# A minibinder for a STAS/SEC14 domain-containing protein

Target, a STAS/SEC14 domain-containing protein from Aliiglaciecola: MSYRITVKDNLLHLQYIGYVNGLQVMQVINDPGFLPNLKKVDRAIFDFSNTDEVDLSFEEVKSFGTLGMVESNFIDSLHIIIILSSEAGRARAQHYVDATGTGKWKFDLVLTMQEAMQCFEK

Starting binder, 67 residues: DFKKKLELLEKQLKLIDKVVKNLKKEASKNKGNKKARKKLLKKVLKNQIDFVLEAAADDDDDDDDDQ

The predicted pose of the binder on its target:
Amino acid sequence: MSYRITVKDNLLHLQYIGYVNGLQVMQVINDPGFLPNLKKVDRAIFDFSNTDEVDLSFEEVKSFGTLGMVESNFIDSLHIIIILSSEAGRARAQHYVDATGTGKWKFDLVLTMQEAMQCFEK
Amino acid sequence: DFKKKLELLEKQLKLIDKVVKNLKKEASKNKGNKKARKKLLKKVLKNQIDFVLEAAADDDDDDDDDQ
Repeated sequence: MSYRITVKDNLLHLQYIGYVNGLQVMQVINDPGFLPNLKKVDRAIFDFSNTDEVDLSFEEVKSFGTLGMVESNFIDSLHIIIILSSEAGRARAQHYVDATGTGKWKFDLVLTMQEAMQCFEK
Repeated sequence: DFKKKLELLEKQLKLIDKVVKNLKKEASKNKGNKKARKKLLKKVLKNQIDFVLEAAADDDDDDDDDQ
């Protein structure tokens, strides 16, 4: 249960690994490599493809999405791809997107890194 | 307009506080890691507030003091 943040080629890649719950998401939010780098890039991938389980309630997801809404007032022109662990996670990821709900950030939900890179090409 | 900028800032700070309160409530429902989650939520509050205030200061360019 961990995560990794890397920044390369104007892209922040946030990868969750193993078991994920609200604690890991809070650790990411507090990581000094997260918000400052999100402000500097045009593209981000929130990658759940290497997770064994995502244990996030819809209330937690709504709360984290609302923080995204606050952040979007100060971070322009960001394209975020969420790579799902499985199709079953789509509704929860969509709930995050809905809670963030601004016109400034663009979201796509995909199942693979290949699909994610294809979204950036369009 | 300075007044509109202050209203936006106040709204964002109130939302951060509300979200952190809700995440604390959710932490109490999840018995695992309750203490660790509450400790991290204090940092989340501080980091989000600092982010908003720093971003607002960047929009207010007042460098006639050069200090």

The site is mostly helical, with the target's nonpolar Met26, Ile29, Leu67, Val70 and Phe74 alongside its polar Asn30, Ser63 and Asn73 and acidic Glu59 and Glu60. Two binder helices lie against it. Each variant is compared with the parent sequence, the best design so far. All structures and outcomes are computed, and none comes from a laboratory measurement.

## The helices facing target Ser63 and Met26

What do Q12S, V19T and R37L do together?

Predicted affinity falls steeply. In the parent, Gln12 hydrogen-bonds to target Asn73, Val19 rests against target Ser63, Thr66 and Leu67, and Arg37 forms a salt bridge with target Glu60. Leucine cannot make that bridge, but the variant has no reliable pose to show which change matters.

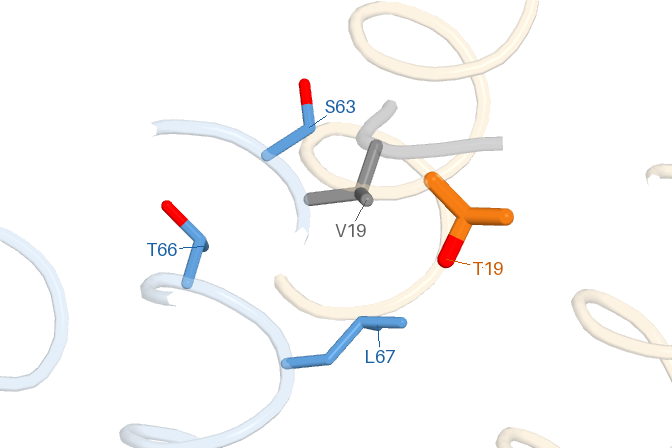
V19T laid onto the parent's pose, with the old side chain gray, the new one orange and target Ser63, Thr66 and Leu67 blue. Here and below, any dashes link polar atoms that lie close in one sampled model; the description keeps to bonds found in a majority of the models.

How do V19A, L40I and Q48L fare?

The variant ranks about the same and is not kept. Ala19 retains valine's partners, while Ile40 loses target Leu23 and a backbone hydrogen bond to target Asn30. Leu48 trades a hydrogen bond to target Glu71 for packing against target Ile29, so gains and losses may cancel.

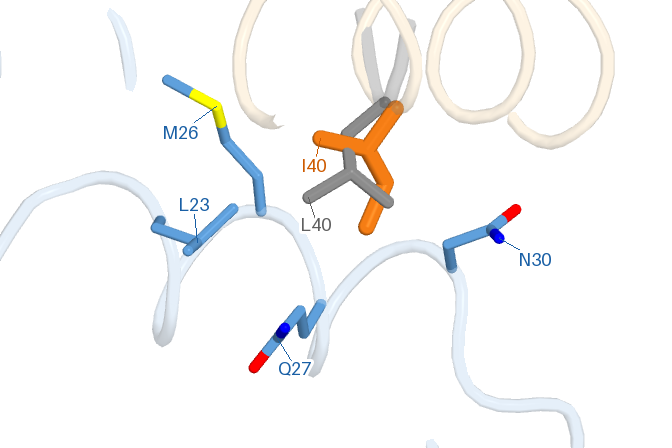
L40I beside target Leu23, Met26, Gln27 and Asn30.

What follows from N22A, L23I and N47R?

This is a much poorer predicted binder, with no dependable placement. The parent's Asn22 and Asn47 hydrogen-bond to target Ser63 and Asn30 respectively, and its Leu23 meets target Glu60, Ser63 and Phe64. Disturbing a polar anchor on each helix may be the cost.

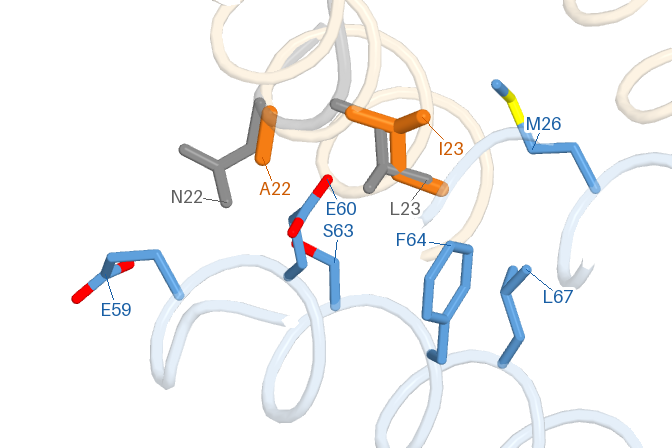
L23I and N22A near target Glu60, Ser63 and Phe64.

What about the larger side chains of L15F, V19I, A36L and L40Y?

Predicted affinity is lower. Phe15 touches target Met69 instead of Val70, while Ile19 and Tyr40 keep the old partners and Leu36 settles against target Leu23. Leaving target Val70 may hurt, though that change is not tested alone.

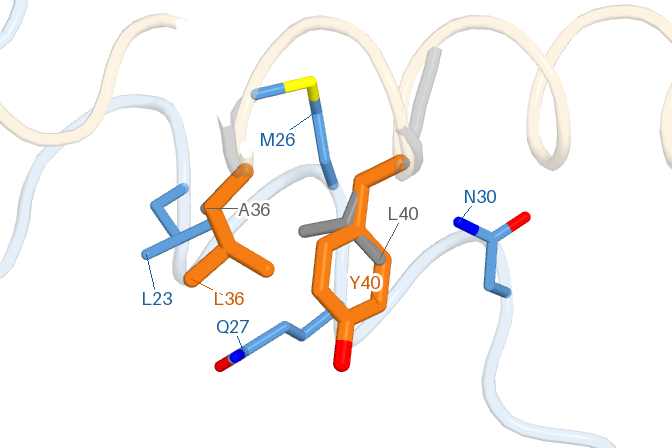
L40Y and A36L with target Leu23, Met26, Gln27 and Asn30.

Where do V19L, R37G, L40M and K43L leave the binder?

It ranks far worse, and its position on the target is uncertain. The parent's Lys43 only grazes target Asn30, whereas Arg37 engages target Met26 and Glu60. Glycine removes that side chain and may also loosen the second helix.

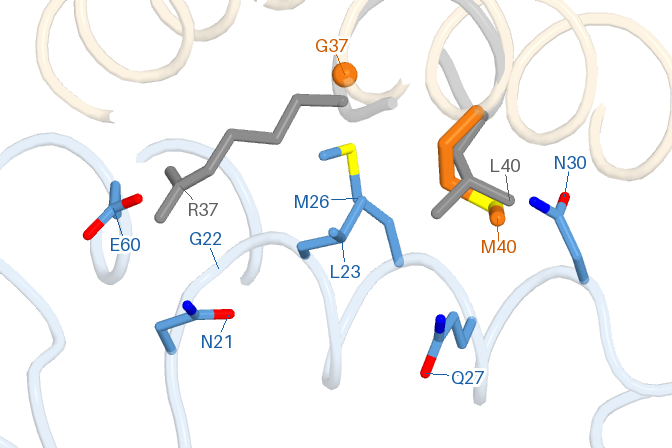
L40M and R37G near target Leu23, Met26, Asn30 and Glu60.

What is the effect of L15K, R37K, L40I and A55L?

Predicted affinity falls. Lys37 preserves the salt bridge to target Glu60, and Lys15 and Leu55 add packing against target Met69 and Lys39 respectively. However, binder positions 40 and 47 lose their hydrogen bonds to target Asn30, which may outweigh the additions.

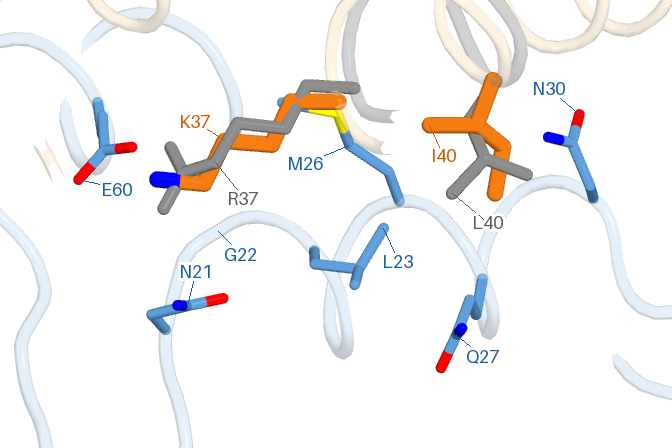
R37K and L40I beside target Gly22, Leu23, Met26 and Glu60.

## The nonpolar surface from target Ile29 to Phe74

How does the binder respond to L23W, L40H and Q48W?

Its predicted affinity is much lower, and no trustworthy pose emerges. The parent's Leu23, Leu40 and Gln48 lie against target Phe64, Met26 and Leu67 respectively. Rigid rings may not fit where these slimmer side chains sit.

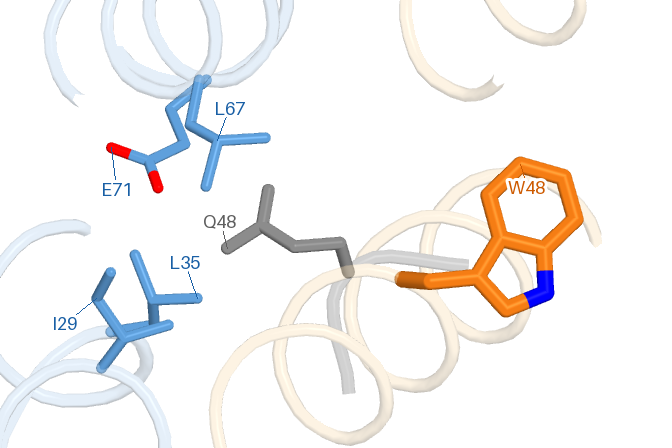
Q48W laid onto the parent's pose, with target Ile29, Leu35, Leu67 and Glu71.

What comes of L15Y, N30E and V44Q?

The variant ranks far worse and cannot be placed reliably. In the parent, loop residue Asn30 has no lasting contact, Leu15 touches target Val70, and Val44 covers target Met26 and Ile29. Glutamine's polar amide may be ill suited to that greasy patch.

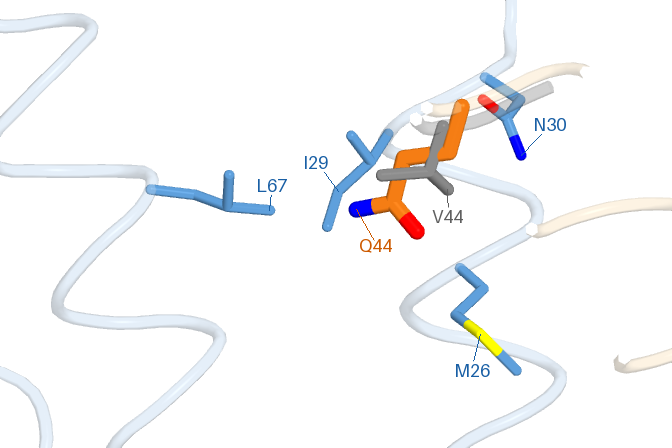
V44Q among target Met26, Ile29, Asn30 and Leu67.

And Q12T, V19L, F51H and A55Y?

They give a much poorer predicted binder whose pose is unresolved. The parent's Phe51 nestles among target Leu35, Glu71, Phe74 and Ile75, and its Gln12 and Ala55 also touch target Phe74. A more polar histidine and a bulky tyrosine could disrupt this cluster.

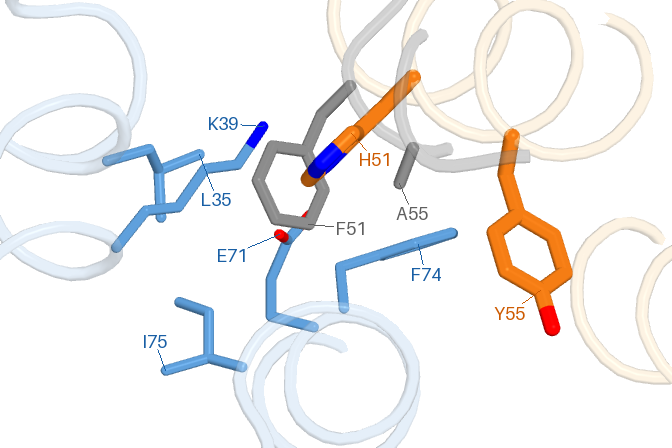
F51H and A55Y near target Leu35, Lys39, Phe74 and Ile75.

What happens with K5M, E26L and Q48M?

Predicted affinity rises, and this variant becomes the parent sequence. Leu26 still lies against target Glu59 and Glu60, but without glutamate's repelling charge. Met48 gives up the hydrogen bond to target Glu71 and packs broadly across target Ile29, Leu67, Val70 and Glu71. Either change could explain the gain, while Met5 makes no steady contact.

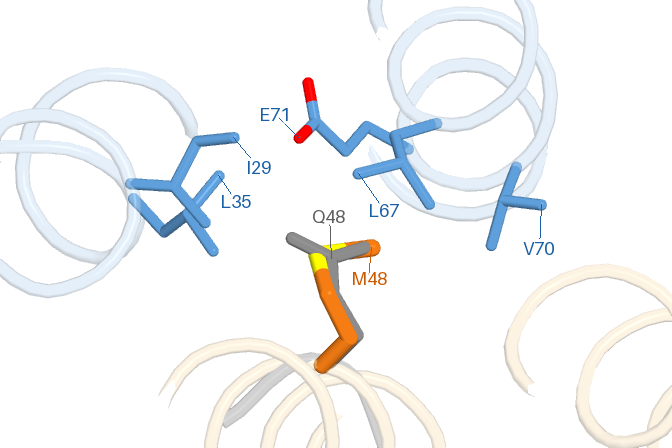
Q48M among target Ile29, Leu67, Val70 and Glu71.

How do L26I, A36F, F51L and V52L compare?

They rank far worse, leaving no convincing pose. The parent's Phe51 and Val52 both lean on target Phe74, and its Ala36 just brushes target Leu23. All the new residues are nonpolar, which suggests that shape matters as well as hydrophobicity.

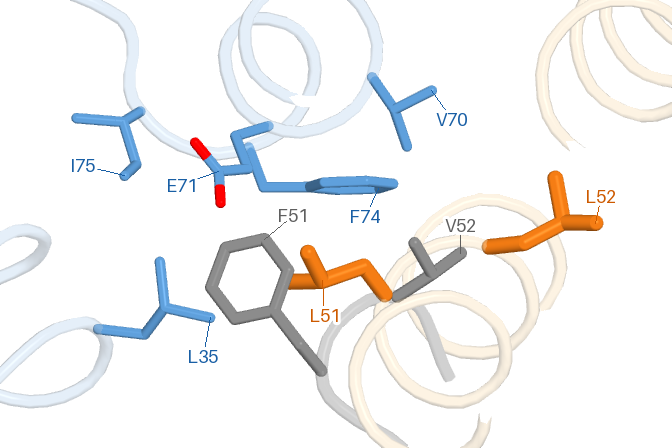
F51L and V52L beside target Leu35, Phe74 and Ile75.

What do L26E, K43L, M48L and D59K bring?

Predicted affinity is lower. Glu26 puts an acid back beside target Glu59, and Leu48 misses target Val70 and Glu71, while Leu43 and Lys59 hardly reach the target. This supports a role for binder Leu26 or Met48 without separating them.

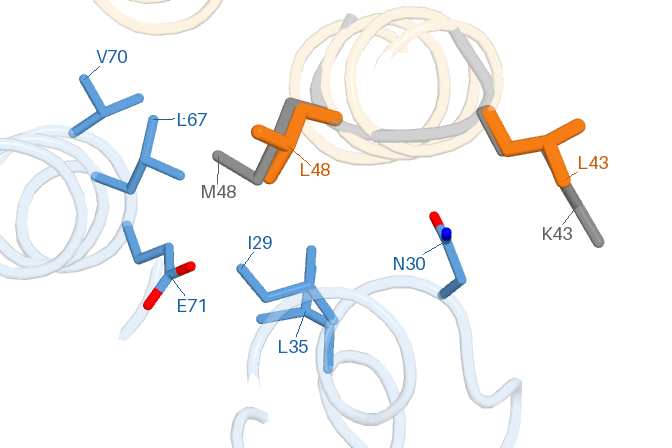
M48L and K43L with target Ile29, Asn30, Leu67, Val70 and Glu71.

## The region around target Asn73 and Lys39

What results from Q12N, L13I, L40A and A55S?

The variant is a better predicted binder and becomes the parent sequence. Asn12 keeps the hydrogen bond to target Asn73, and Ile13 has no steady contact. Ala40 lets go of target Leu23 and Gln27 but retains target Met26 and the backbone bond to target Asn30. The hydroxyl of Ser55 may contribute, since that residue gains a hydrogen bond to target Lys39.

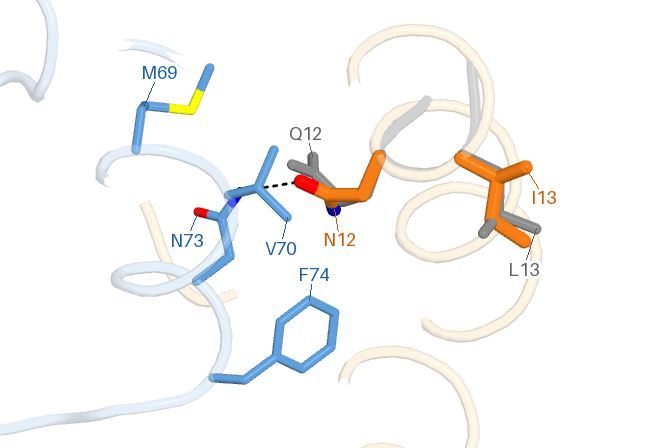
Q12N and L13I near target Val70, Asn73 and Phe74.

How does the design do with V44F, F51Y and D58L?

Predicted affinity falls sharply. Tyr51 loses target Phe74 and Ile75, and Leu58 drops the salt bridge to target Lys39. Phe44 swaps target Met26 for Leu67 and may crowd binder Met48, which loses target Ile29, Val70 and Glu71.

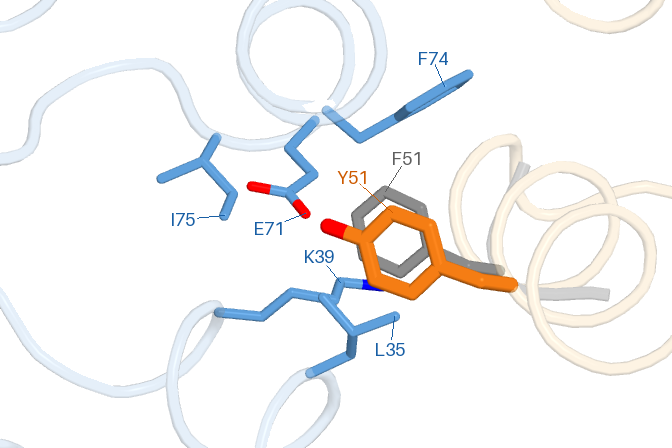
F51Y with target Leu35, Lys39, Glu71, Phe74 and Ile75.

## The acidic patch at target Glu60

What if the changes are L26K, R37Q and V52A?

The variant ranks far worse. Lys26 scarcely reaches target Glu59 and Glu60 despite its opposite charge, and neutral Gln37 loses the salt bridge to the latter. Ala52 still touches target Phe74, but the binder shifts and its Asn22 no longer bonds to target Ser63.

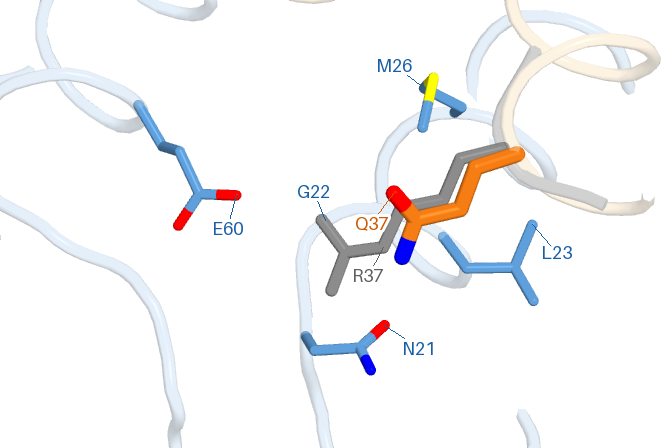
R37Q beside target Leu23, Met26 and Glu60.

Where do L8I, K31Y and K43S lead?

Predicted affinity is much lower. Tyr31, in the loop, gains packing against target Gly22 and Met26 and a hydrogen bond to target Glu60, and Ser43 meets target Asn30. Yet the binder moves, Ile8 loses target Phe74, and Asn12 loses target Val70, Asn73 and Phe74. The new loop contacts may come at the first helix's expense.

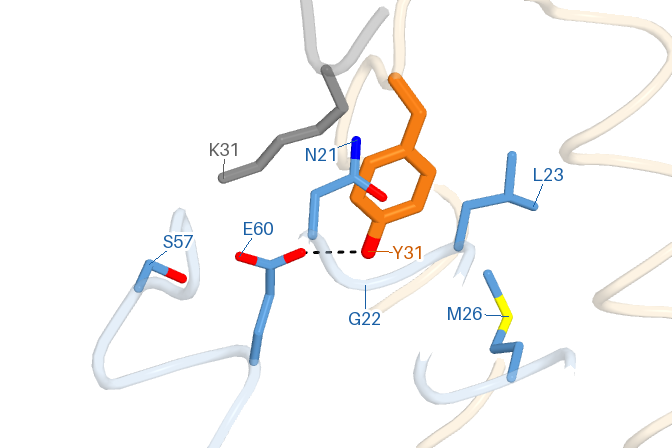
K31Y near target Gly22, Met26 and Glu60.

## The whole interface

The best design carries K5M, Q12N, L13I, E26L, L40A, Q48M and A55S. It has a higher predicted affinity than the start and a confidently modelled interface.

Its sequence: DFKKMLELLEKNIKLIDKVVKNLKKLASKNKGNKKARKKALKKVLKNMIDFVLESAADDDDDDDDDQ

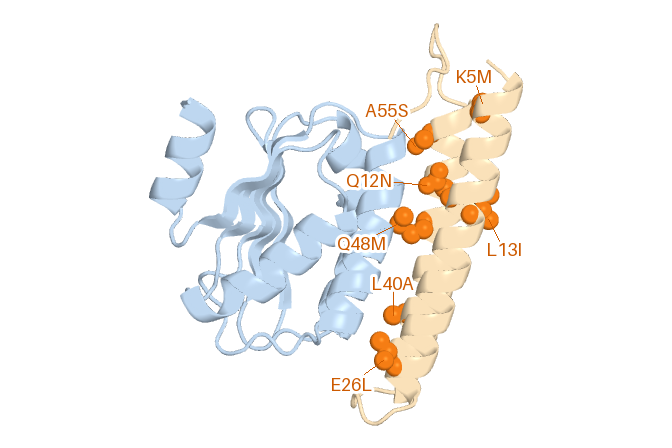
The final complex, with the target pale blue, the binder pale orange and side chains that differ from the start as orange spheres.

Because changes always come in groups, preferences at single positions are inferences. The predictions favor a nonpolar binder core: Leu15 against target Val70, a compact residue at 19 against target Leu67, Val44 over target Met26 and Ile29, flexible Met48 spanning target Ile29 and Val70, and Phe51 beside target Phe74 and Ile75. Alanine is enough at 40.

Around that core, they favor short hydrogen-bonding side chains at binder positions 12, 22, 47 and 55, paired with target Asn73, Ser63, Asn30 and Lys39 respectively. They also favor uncharged Leu26 and positive Arg37 by the target's acidic patch, and Asp58 opposite target Lys39. They disfavor designs that put an acid at 26, remove the charge at 37, replace Phe51, or bring large rings into positions 15, 23, 44 or 48.